An arginine on an exposed loop, next to a tyrosine and surrounded by more arginines, marks this site on an NTPase from a Deltaproteobacteria bacterium. The binder is a helical miniprotein of 64 residues.

Target sequence: MKKKIFITGKPRVGKTTLVKKILSSLPGVRVEGFYTEEVREGGRRVGFILKTTSGESFPLASLSGASPYRVGRYRVFLDGLDEVVRRMEESRGEADLLVIDEVGKMECFSETFVKFVRALLESEETVLLGTVALKGSGLIEEVKGHPSVDLVTLTEENREAVSGTLLPRLRRLLEGKGSISS

Starting binder: VPLTDEERRNALRRMEELYARLAELEREDSEAAAREFDEIEDEAMEVSILLPTDELNEFYDRRQ

This is the structural model for those sequences.
């Protein structure tokens, strides 16, 4: 059974919402990871932050600041993501489940992140729930085509069906790892 | 696989179309315009991943 589950789909289709819904249904599971979230001011998007599963926030992208990494209007800052990755690496032996939202174009500027995800894909022990951009190159396409990855395409029409399929599968993976009781 | 020259030109043309729409929406002050702005911006960011970094930086620089 494949231990890495990645959800892909169009922007704004609800990938992050589905991940959070699944996690809320796994009480007692030790989760390490992060979500990418928008920052808004006056009803307008002005940037992105990383929010860890422990509740900490780190800047990812903003309309201003000094950075050679750009996506659209945003300057992308790698220090926060690199720190989150370091923390995940230190704690992965104690985690039952790793969460990565998202393997996307901003995150993929970080060589540290790219190397980390590649290592996770090669690990036989790691159970990973992630999201990945619908379109992309490099690591984004590697994730979608990797033999250890079960790739699920989320649409507005299939959200409930996908939820109903993923949760039992994730529970079986965690039971096989000994992280929860059958 | 690298884009062909035609695919690259099509992506740039699409980027120009999307950014023209963003400029229109930026001048509107409504929740509907803000929501559409985000949708168009998300599409532009998806298209942008198909292009080389230096070409993207030239594209962005022309709009500053």
């Amino acid at each position: 059974m494949k231990k890495k589950i990645f959800i892909t789909g169009k922007p704004r289709v609800g990938k992050t919402t589905l991940v959070k819904k699944i996690l809320s249904s796994l009480p007692g599971v030790r989760v390490e990871g992060f979500y990418t979230e928008e920052v808004r001011e006056g009803g307008r998007r002005v940037g992105f932050i990383l929010k860890t599963t422990s509740g900490e926030s780190f800047p990812l992208a903003s309309l201003s600041g000094a950075s050679p990494y750009r996506v659209g209007r945003y300057r992308v800052f790698l220090d926060g993501l690199d720190e989150v990755v370091r923390r995940m690496e230190e704690s992965r032996g104690e985690a039952d489940l790793l969460v990565i939202d998202e393997v996307g174009k901003m995150e993929c500027f970080s060589e540290t992140f790219v190397k980390f995800v590649r290592a996770l894909l090669e690990s036989e022990e790691t159970v990973l729930l992630g999201t990945v951009a619908l379109k992309g190159s490099g690591l984004i396409e590697e994730v979608k085509g990797h033999p250890s990855v079960d790739l699920v395409t989320l649409t507005e029409e299939n959200r409930e069906a996908v939820s109903g399929t993923l949760l039992p599968r994730l529970r079986r993976l965690l039971e096989g790892k000994g992280s929860i009781s059958s | 696989v690298p884009l062909t020259d035609e695919e690259r030109r099509n992506a740039l043309r699409r980027m120009e179309e999307l950014y023209a729409r963003l400029a229109e929406l930026e001048r509107e002050d409504s929740e509907a315009a803000a929501r559409e702005f985000d949708e168009i911006e998300d599409e532009a960011m998806e298209v942008s991943i198909l292009l080389p970094t230096d070409e993207l930086n030239e594209f962005y620089d022309r709009r500053q």

All structures and binding outcomes here are computed, and none has been measured. Each round mutates the current lead, initially the starting binder, and is compared with it.

## Round 1

Are Asp38 to Thr, Glu39 to Asp and Ile49 to Val likely to hurt the interaction? No, predicted binding stays about the same, and the lead is unchanged.

All three lie on the binder's second helix. Thr38 trades a salt bridge with the target's Arg40 for a hydrogen bond, and escapes the like charge of the target's Glu38. Asp39 gains a salt bridge to the target's Arg12. The smaller Val49 still reaches the target's Gly136 but loses Lys105 and Lys135. Gains and losses may cancel.

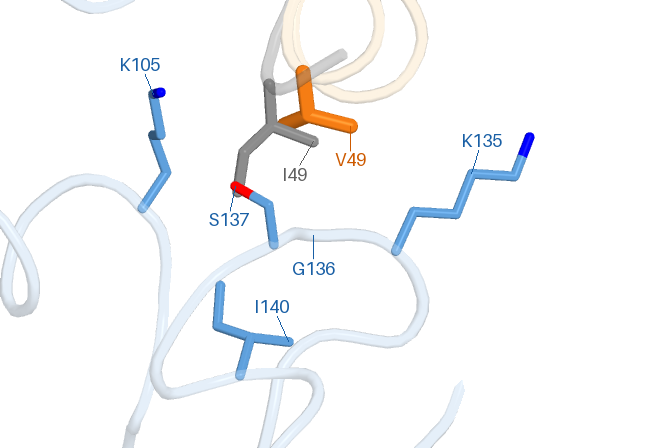
Ile49 to Val beside Lys105, Lys135 and Gly136, with the old side chain gray, the new one orange and target residues blue. Throughout, dashed lines are the polar contacts of just the one model drawn; the text counts only contacts that most of the models share.

## Round 2

With Glu28 to Asp, Asp38 to Leu and Glu39 to Thr, does the binder hold more tightly or more loosely? More loosely, by prediction, so the lead stays.

Asp28, in a loop, loses a backbone hydrogen bond to the target's Arg44. Leu38 rests against the target's Arg45 but offers Arg40 no polar partner. Thr39 hydrogen bonds to the target's Arg12, apparently too little to compensate.

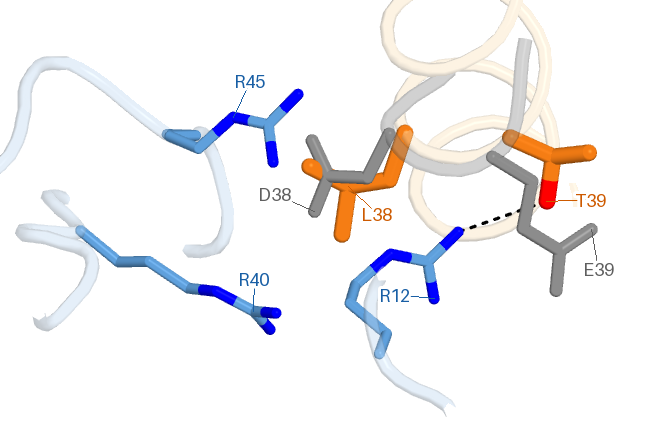
Asp38 to Leu and Glu39 to Thr near the target's Arg12, Arg40 and Arg45.

## Round 3

After Phe37 to Leu, Glu41 to Ile and Asp61 to Glu, does the binder attach better? No, it is predicted to attach far less well, and the mutations are dropped.

No reliable pose emerges. In the lead, Phe37 lies against the target's Arg73, and Asp61 pairs with its Arg70. Glu41, midway along the second helix, forms salt bridges with the target's Arg45 and Arg73 and a hydrogen bond to Tyr74. Isoleucine can do neither, which makes it a likely culprit.

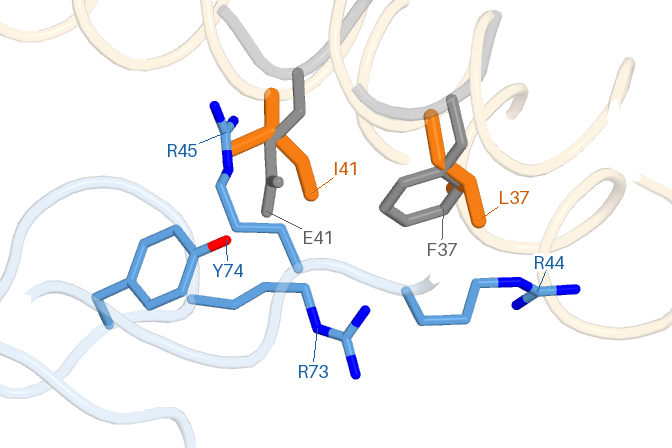
Glu41 to Ile and Phe37 to Leu with the target's Arg44, Arg45, Arg73 and Tyr74.

## Round 4

Does a variant with Asp29 to Tyr, Glu46 to Arg, Asn57 to Leu and Asp61 to Asn retain less affinity? Yes, far less is predicted, and it is set aside.

Glu46 touches the target's Pro11, whereas Arg46 puts a positive charge near its Lys135. On the third helix, Asn61 loses the salt bridge to the target's Arg70, and Leu57 finds no lasting contact. Loop position 29 has none before or after. Making the binder less acidic probably suits this basic surface poorly.

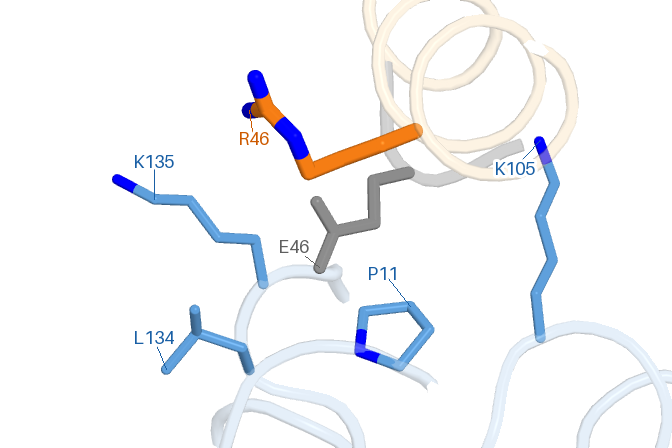
Glu46 to Arg near the target's Pro11, Lys105 and Lys135.

## Round 5

Would Ile49 to Thr and Asn57 to Asp be expected to hurt the interaction? No, they should help, and this variant becomes the current lead.

Asn57 only grazes the target's Arg70, but Asp57 forms salt bridges with Arg70 and Arg75, a plausible source of the gain. The smaller, polar Thr49 keeps the target's Lys105 and releases Lys135 and Gly136. The pose also shifts, with the binder's Asp38 replacing its Asp42 as the charge partner of the target's Arg12.

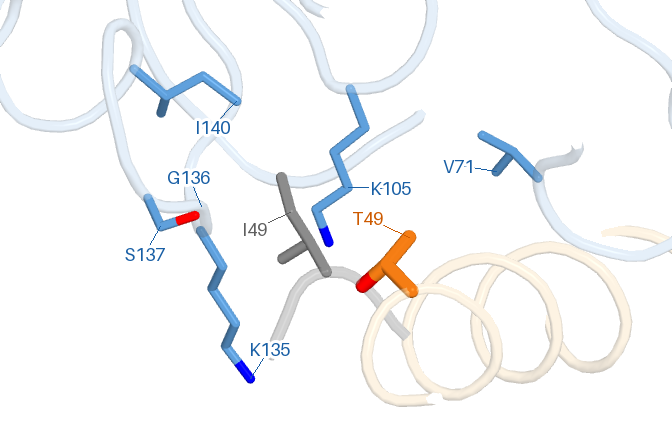
Ile49 to Thr beside the target's Lys105, Lys135 and Gly136.

## Round 6

Do Glu46 to Tyr, Thr53 to Gln and Tyr60 to His make binding tighter or looser? Tighter, the prediction says, and all three carry forward.

Thr53, on the third helix, hardly reaches the target. The longer Gln53 hydrogen bonds to the backbone of the target's Arg70 and lies against Arg70 and Phe109. Tyr46 keeps contact with the target's Lys135, though the salt bridge Glu46 makes in the shifted pose is gone. His60 retains the hydrogen bond to the target's Gly72 backbone but loses one to Arg73. Gln53 adds the most obvious contacts, although its effect is not isolated.

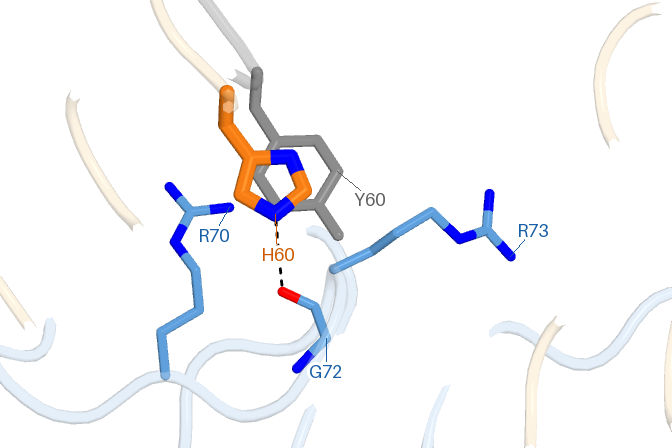
Tyr60 to His against the target's Arg70, Gly72 and Arg73.

## Round 7

Does the binder attach better after Tyr19 to Gln, Glu26 to Val, Phe37 to His and Asp38 to Val? No, predicted attachment is much weaker, and the lead stands.

Tyr19, on the first helix, rests against the target's Arg73, a contact Gln19 cannot maintain. Val38 loses the salt bridge to the target's Arg40. Val26 and His37 only brush the target's Arg44. Depriving one arginine of an aromatic ring and another of an acid may explain the decline.

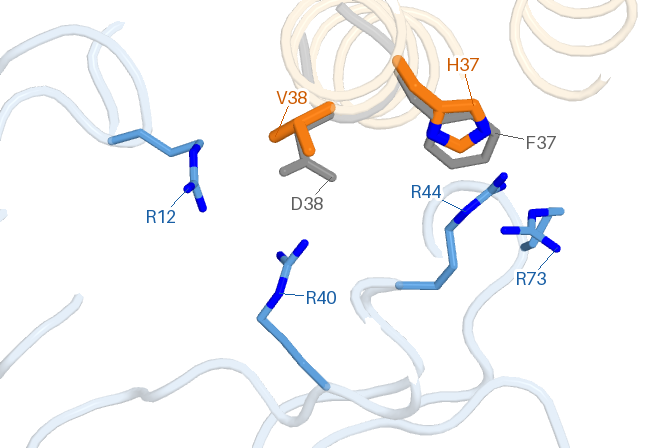
Asp38 to Val and Phe37 to His near the target's Arg12, Arg40, Arg44 and Arg73.

## Round 8

Is less affinity retained with Glu39 to Asp, Glu41 to Arg and His60 to Asp? Yes, much less by prediction, so none is kept.

The variant has no dependable pose. Arg41 would put a positive charge where glutamate links the target's Arg45 and Arg73, so repulsion is a reasonable guess. Asp60 also removes a ring that lies against the target's Arg70 and Arg73. Position 39 has little contact to lose.

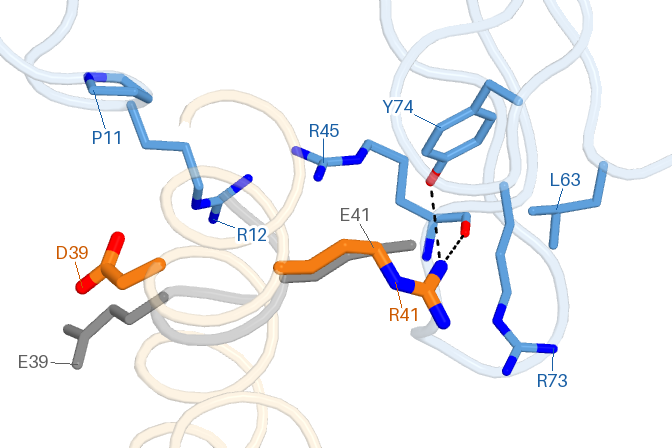
Glu41 to Arg and Glu39 to Asp with the target's Arg12, Arg45, Arg73 and Tyr74.

## Round 9

Are Glu28 to Pro, Glu41 to Met and Gln53 to Leu likely to harm the interaction? Yes, the predicted harm is large, and the lead is unchanged.

Met41 still touches the target's Tyr74 but loses the hydrogen bond and the salt bridges. Leu53 likewise stays against the target's Arg70 and Phe109 without the backbone hydrogen bond. Pro28 gives up only a faint contact. Greasy side chains seem to fill these spaces without satisfying their polar groups.

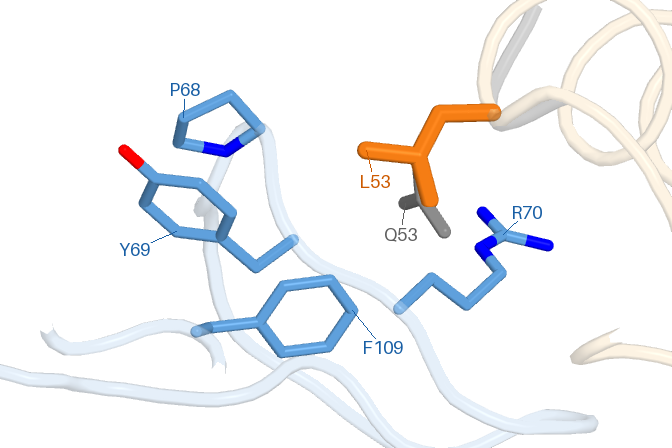
Gln53 to Leu beside the target's Pro68, Arg70 and Phe109.

## Round 10

Does a variant with Tyr19 to Leu, Glu26 to Asp, Phe37 to Ser and Asp57 to Thr bind more tightly or more loosely? More loosely, as modelled, and it is not kept.

Leu19 preserves contact with the target's Arg73, Asp26 gains salt bridges to its Arg44 and Arg73, and Ser37 stays marginal. Neutral Thr57, however, loses the bridges to the target's Arg70 and Arg75, while neighboring Gln53 and His60 shed some packing. Those third-helix losses may outweigh the gains.

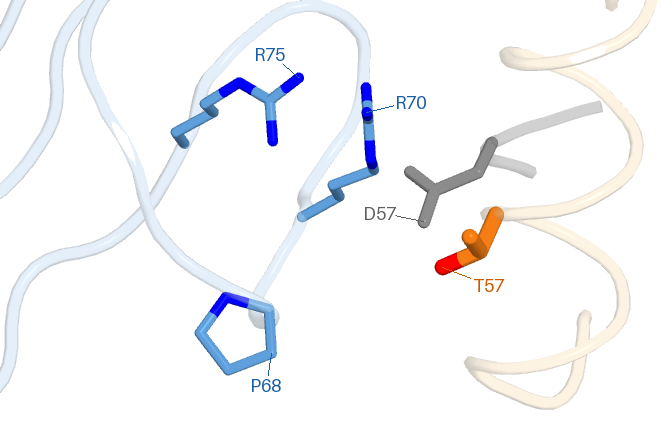
Asp57 to Thr near the target's Pro68, Arg70 and Arg75.

## Round 11

Do Glu41 to Lys and Asp57 to Asn help the binder attach? No, it is predicted to attach far less well, and the lead stays.

No trustworthy pose is found. Both mutations remove an acid from between target arginines: Arg45 and Arg73 for position 41, Arg70 and Arg75 for position 57. Since the starting binder docks with Asn57, the charge reversal at 41 is the stronger suspect.

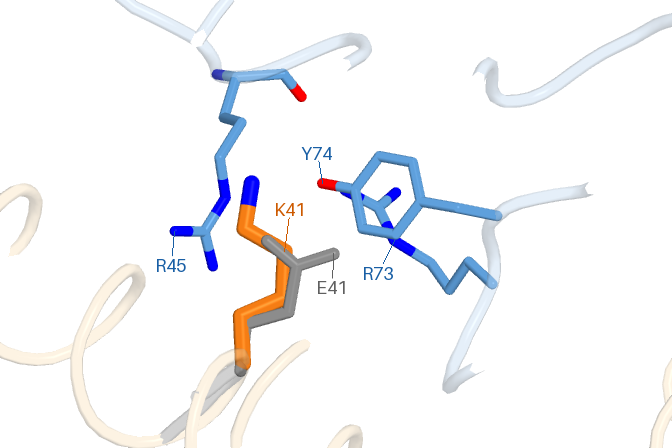
Glu41 to Lys laid onto the earlier design's pose, with the target's Arg45, Arg73 and Tyr74.

## Round 12

With Glu26 to Tyr, Ala34 to Arg, Glu41 to Asp and Asp57 to Glu, does the binder retain less affinity? No, it is predicted to hold more, and becomes the current lead.

Both acids change length but keep their salt bridges. Asp41 also keeps its hydrogen bond to the target's Tyr74 and now nestles against Arg73. Tyr26 turns a glancing contact with the target's Arg44 into packing and a backbone hydrogen bond. Arg34 hydrogen bonds to the target's Gly42 backbone, despite the like charge of Arg44 nearby. The binder's His60 gains a hydrogen bond to the target's Arg70. The credit cannot be divided.

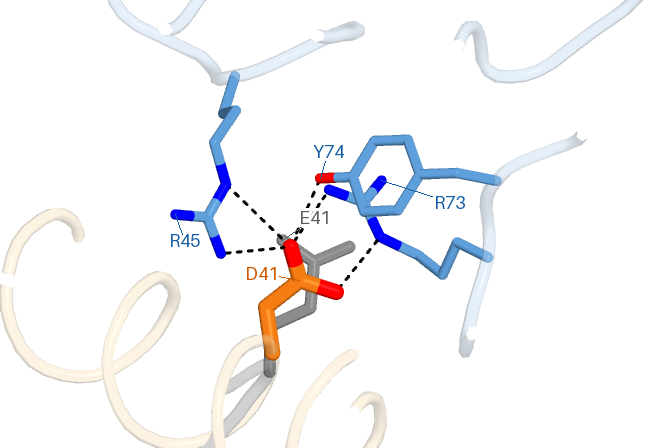
Glu41 to Asp among the target's Arg45, Arg73 and Tyr74.

## Round 13

Should Tyr19 to Gln, Asp41 to Glu and Gln53 to Glu hurt the interaction? Yes, severely according to the prediction, and they are dropped.

Gln19 loses both the packing and the backbone hydrogen bond that tyrosine makes with the target's Arg73. Glu53 lets go of the target's Arg70 backbone and Phe109, perhaps because a carboxylate cannot donate a hydrogen bond as an amide can. Glu41 keeps the polar contacts and served in earlier leads, so it seems less to blame.

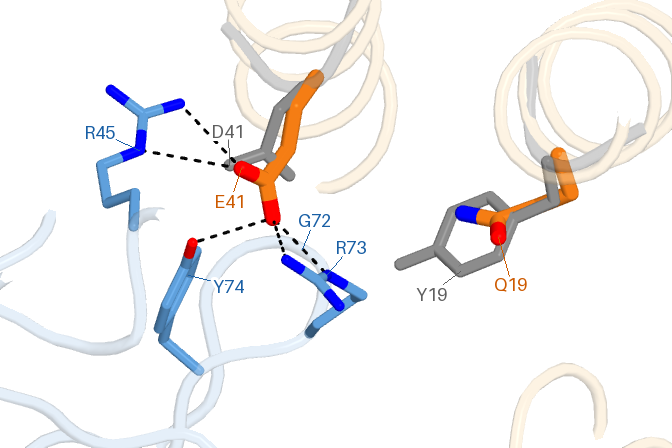
Asp41 to Glu and Tyr19 to Gln with the target's Arg45, Arg73 and Tyr74.

## Round 14

Is binding tighter or looser after Tyr19 to Glu and Glu57 to Asp? It is predicted to be looser, so the lead stands.

Glu19 hardly meets the target's Arg73 despite its opposite charge, which suggests that bulk and packing matter more here. Asp57 keeps the salt bridges to the target's Arg70 and Arg75, though the binder's His60 loses its hydrogen bond to Arg70.

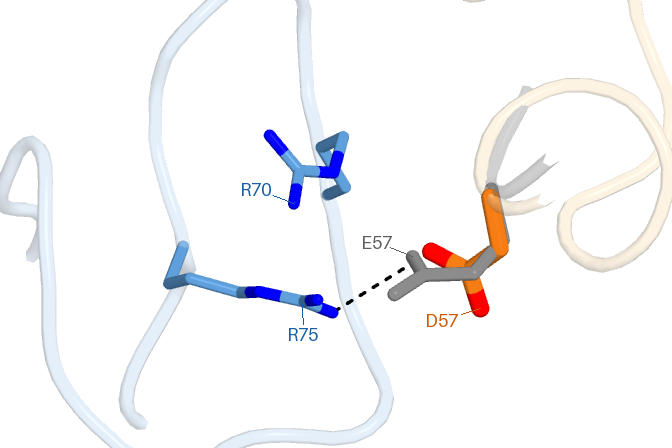
Glu57 to Asp facing the target's Arg70 and Arg75.

## Round 15

Does the binder attach better with Asp41 to Thr, Tyr46 to Glu and His60 to Asp? No, computed binding is far weaker, and the variant is set aside.

Thr41 offers only a hydrogen bond to the target's Arg45, and the binder's Tyr19 and Phe37 also lose contacts with the target's Arg73. Glu46 pairs with the target's Lys135. Asp60 pairs with the target's Arg70 and Arg75 but loses the Gly72 backbone, while the binder's Glu57 loses its bridge to Arg70. Acids added elsewhere apparently cannot replace the one at 41.

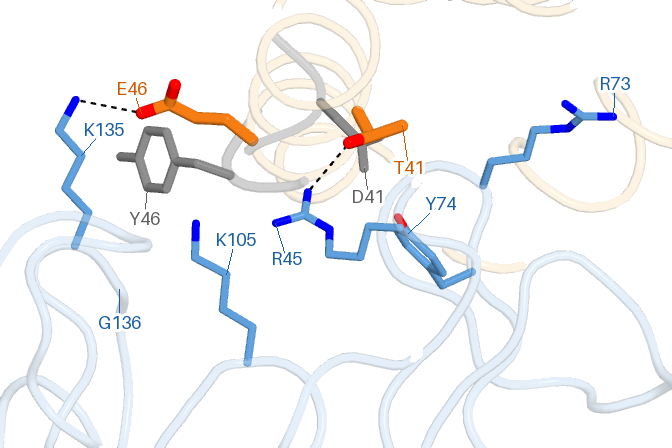
Asp41 to Thr and Tyr46 to Glu with the target's Arg45, Arg73, Tyr74 and Lys135.

## What the target wants

The best design comes from round 12 and includes the mutations of rounds 5 and 6. Its modelled interface is confident, and it is predicted to bind far better than the starting binder.

Final binder: VPLTDEERRNALRRMEELYARLAELYREDSEAARREFDEIDDEAMYVSTLLPQDELEEFHDRRQ

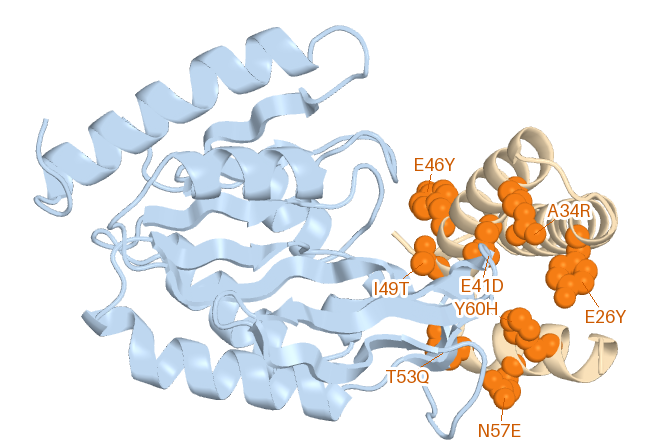
The whole final complex, with the target pale blue, the binder pale orange and side chains that differ from the start as orange spheres.

The predictions favor acids placed precisely among the target's arginines. Foremost is Asp or Glu at binder position 41, facing Arg45, Arg73 and Tyr74, since every variant without an acid there fares far worse. An acid at 57 suits the target's Arg70 and Arg75, and Asp or another polar residue at 38 suits its Arg40.

Around these, the favored design packs Tyr19 and Phe37 against the target's Arg73, Tyr26 against Arg44, and Tyr46 against Lys135. The binder's Asp42 pairs with the target's Arg45, and its Met45 covers the target's Phe48, Val71 and Tyr74. Gln53 and His60 supply hydrogen bonds to the target's backbone at Arg70 and Gly72.

The predictions disfavor positive or neutral residues at 41, greasy ones at 38, and acids replacing Tyr19, Gln53 or His60. Because mutations always come in groups, each preference remains an inference.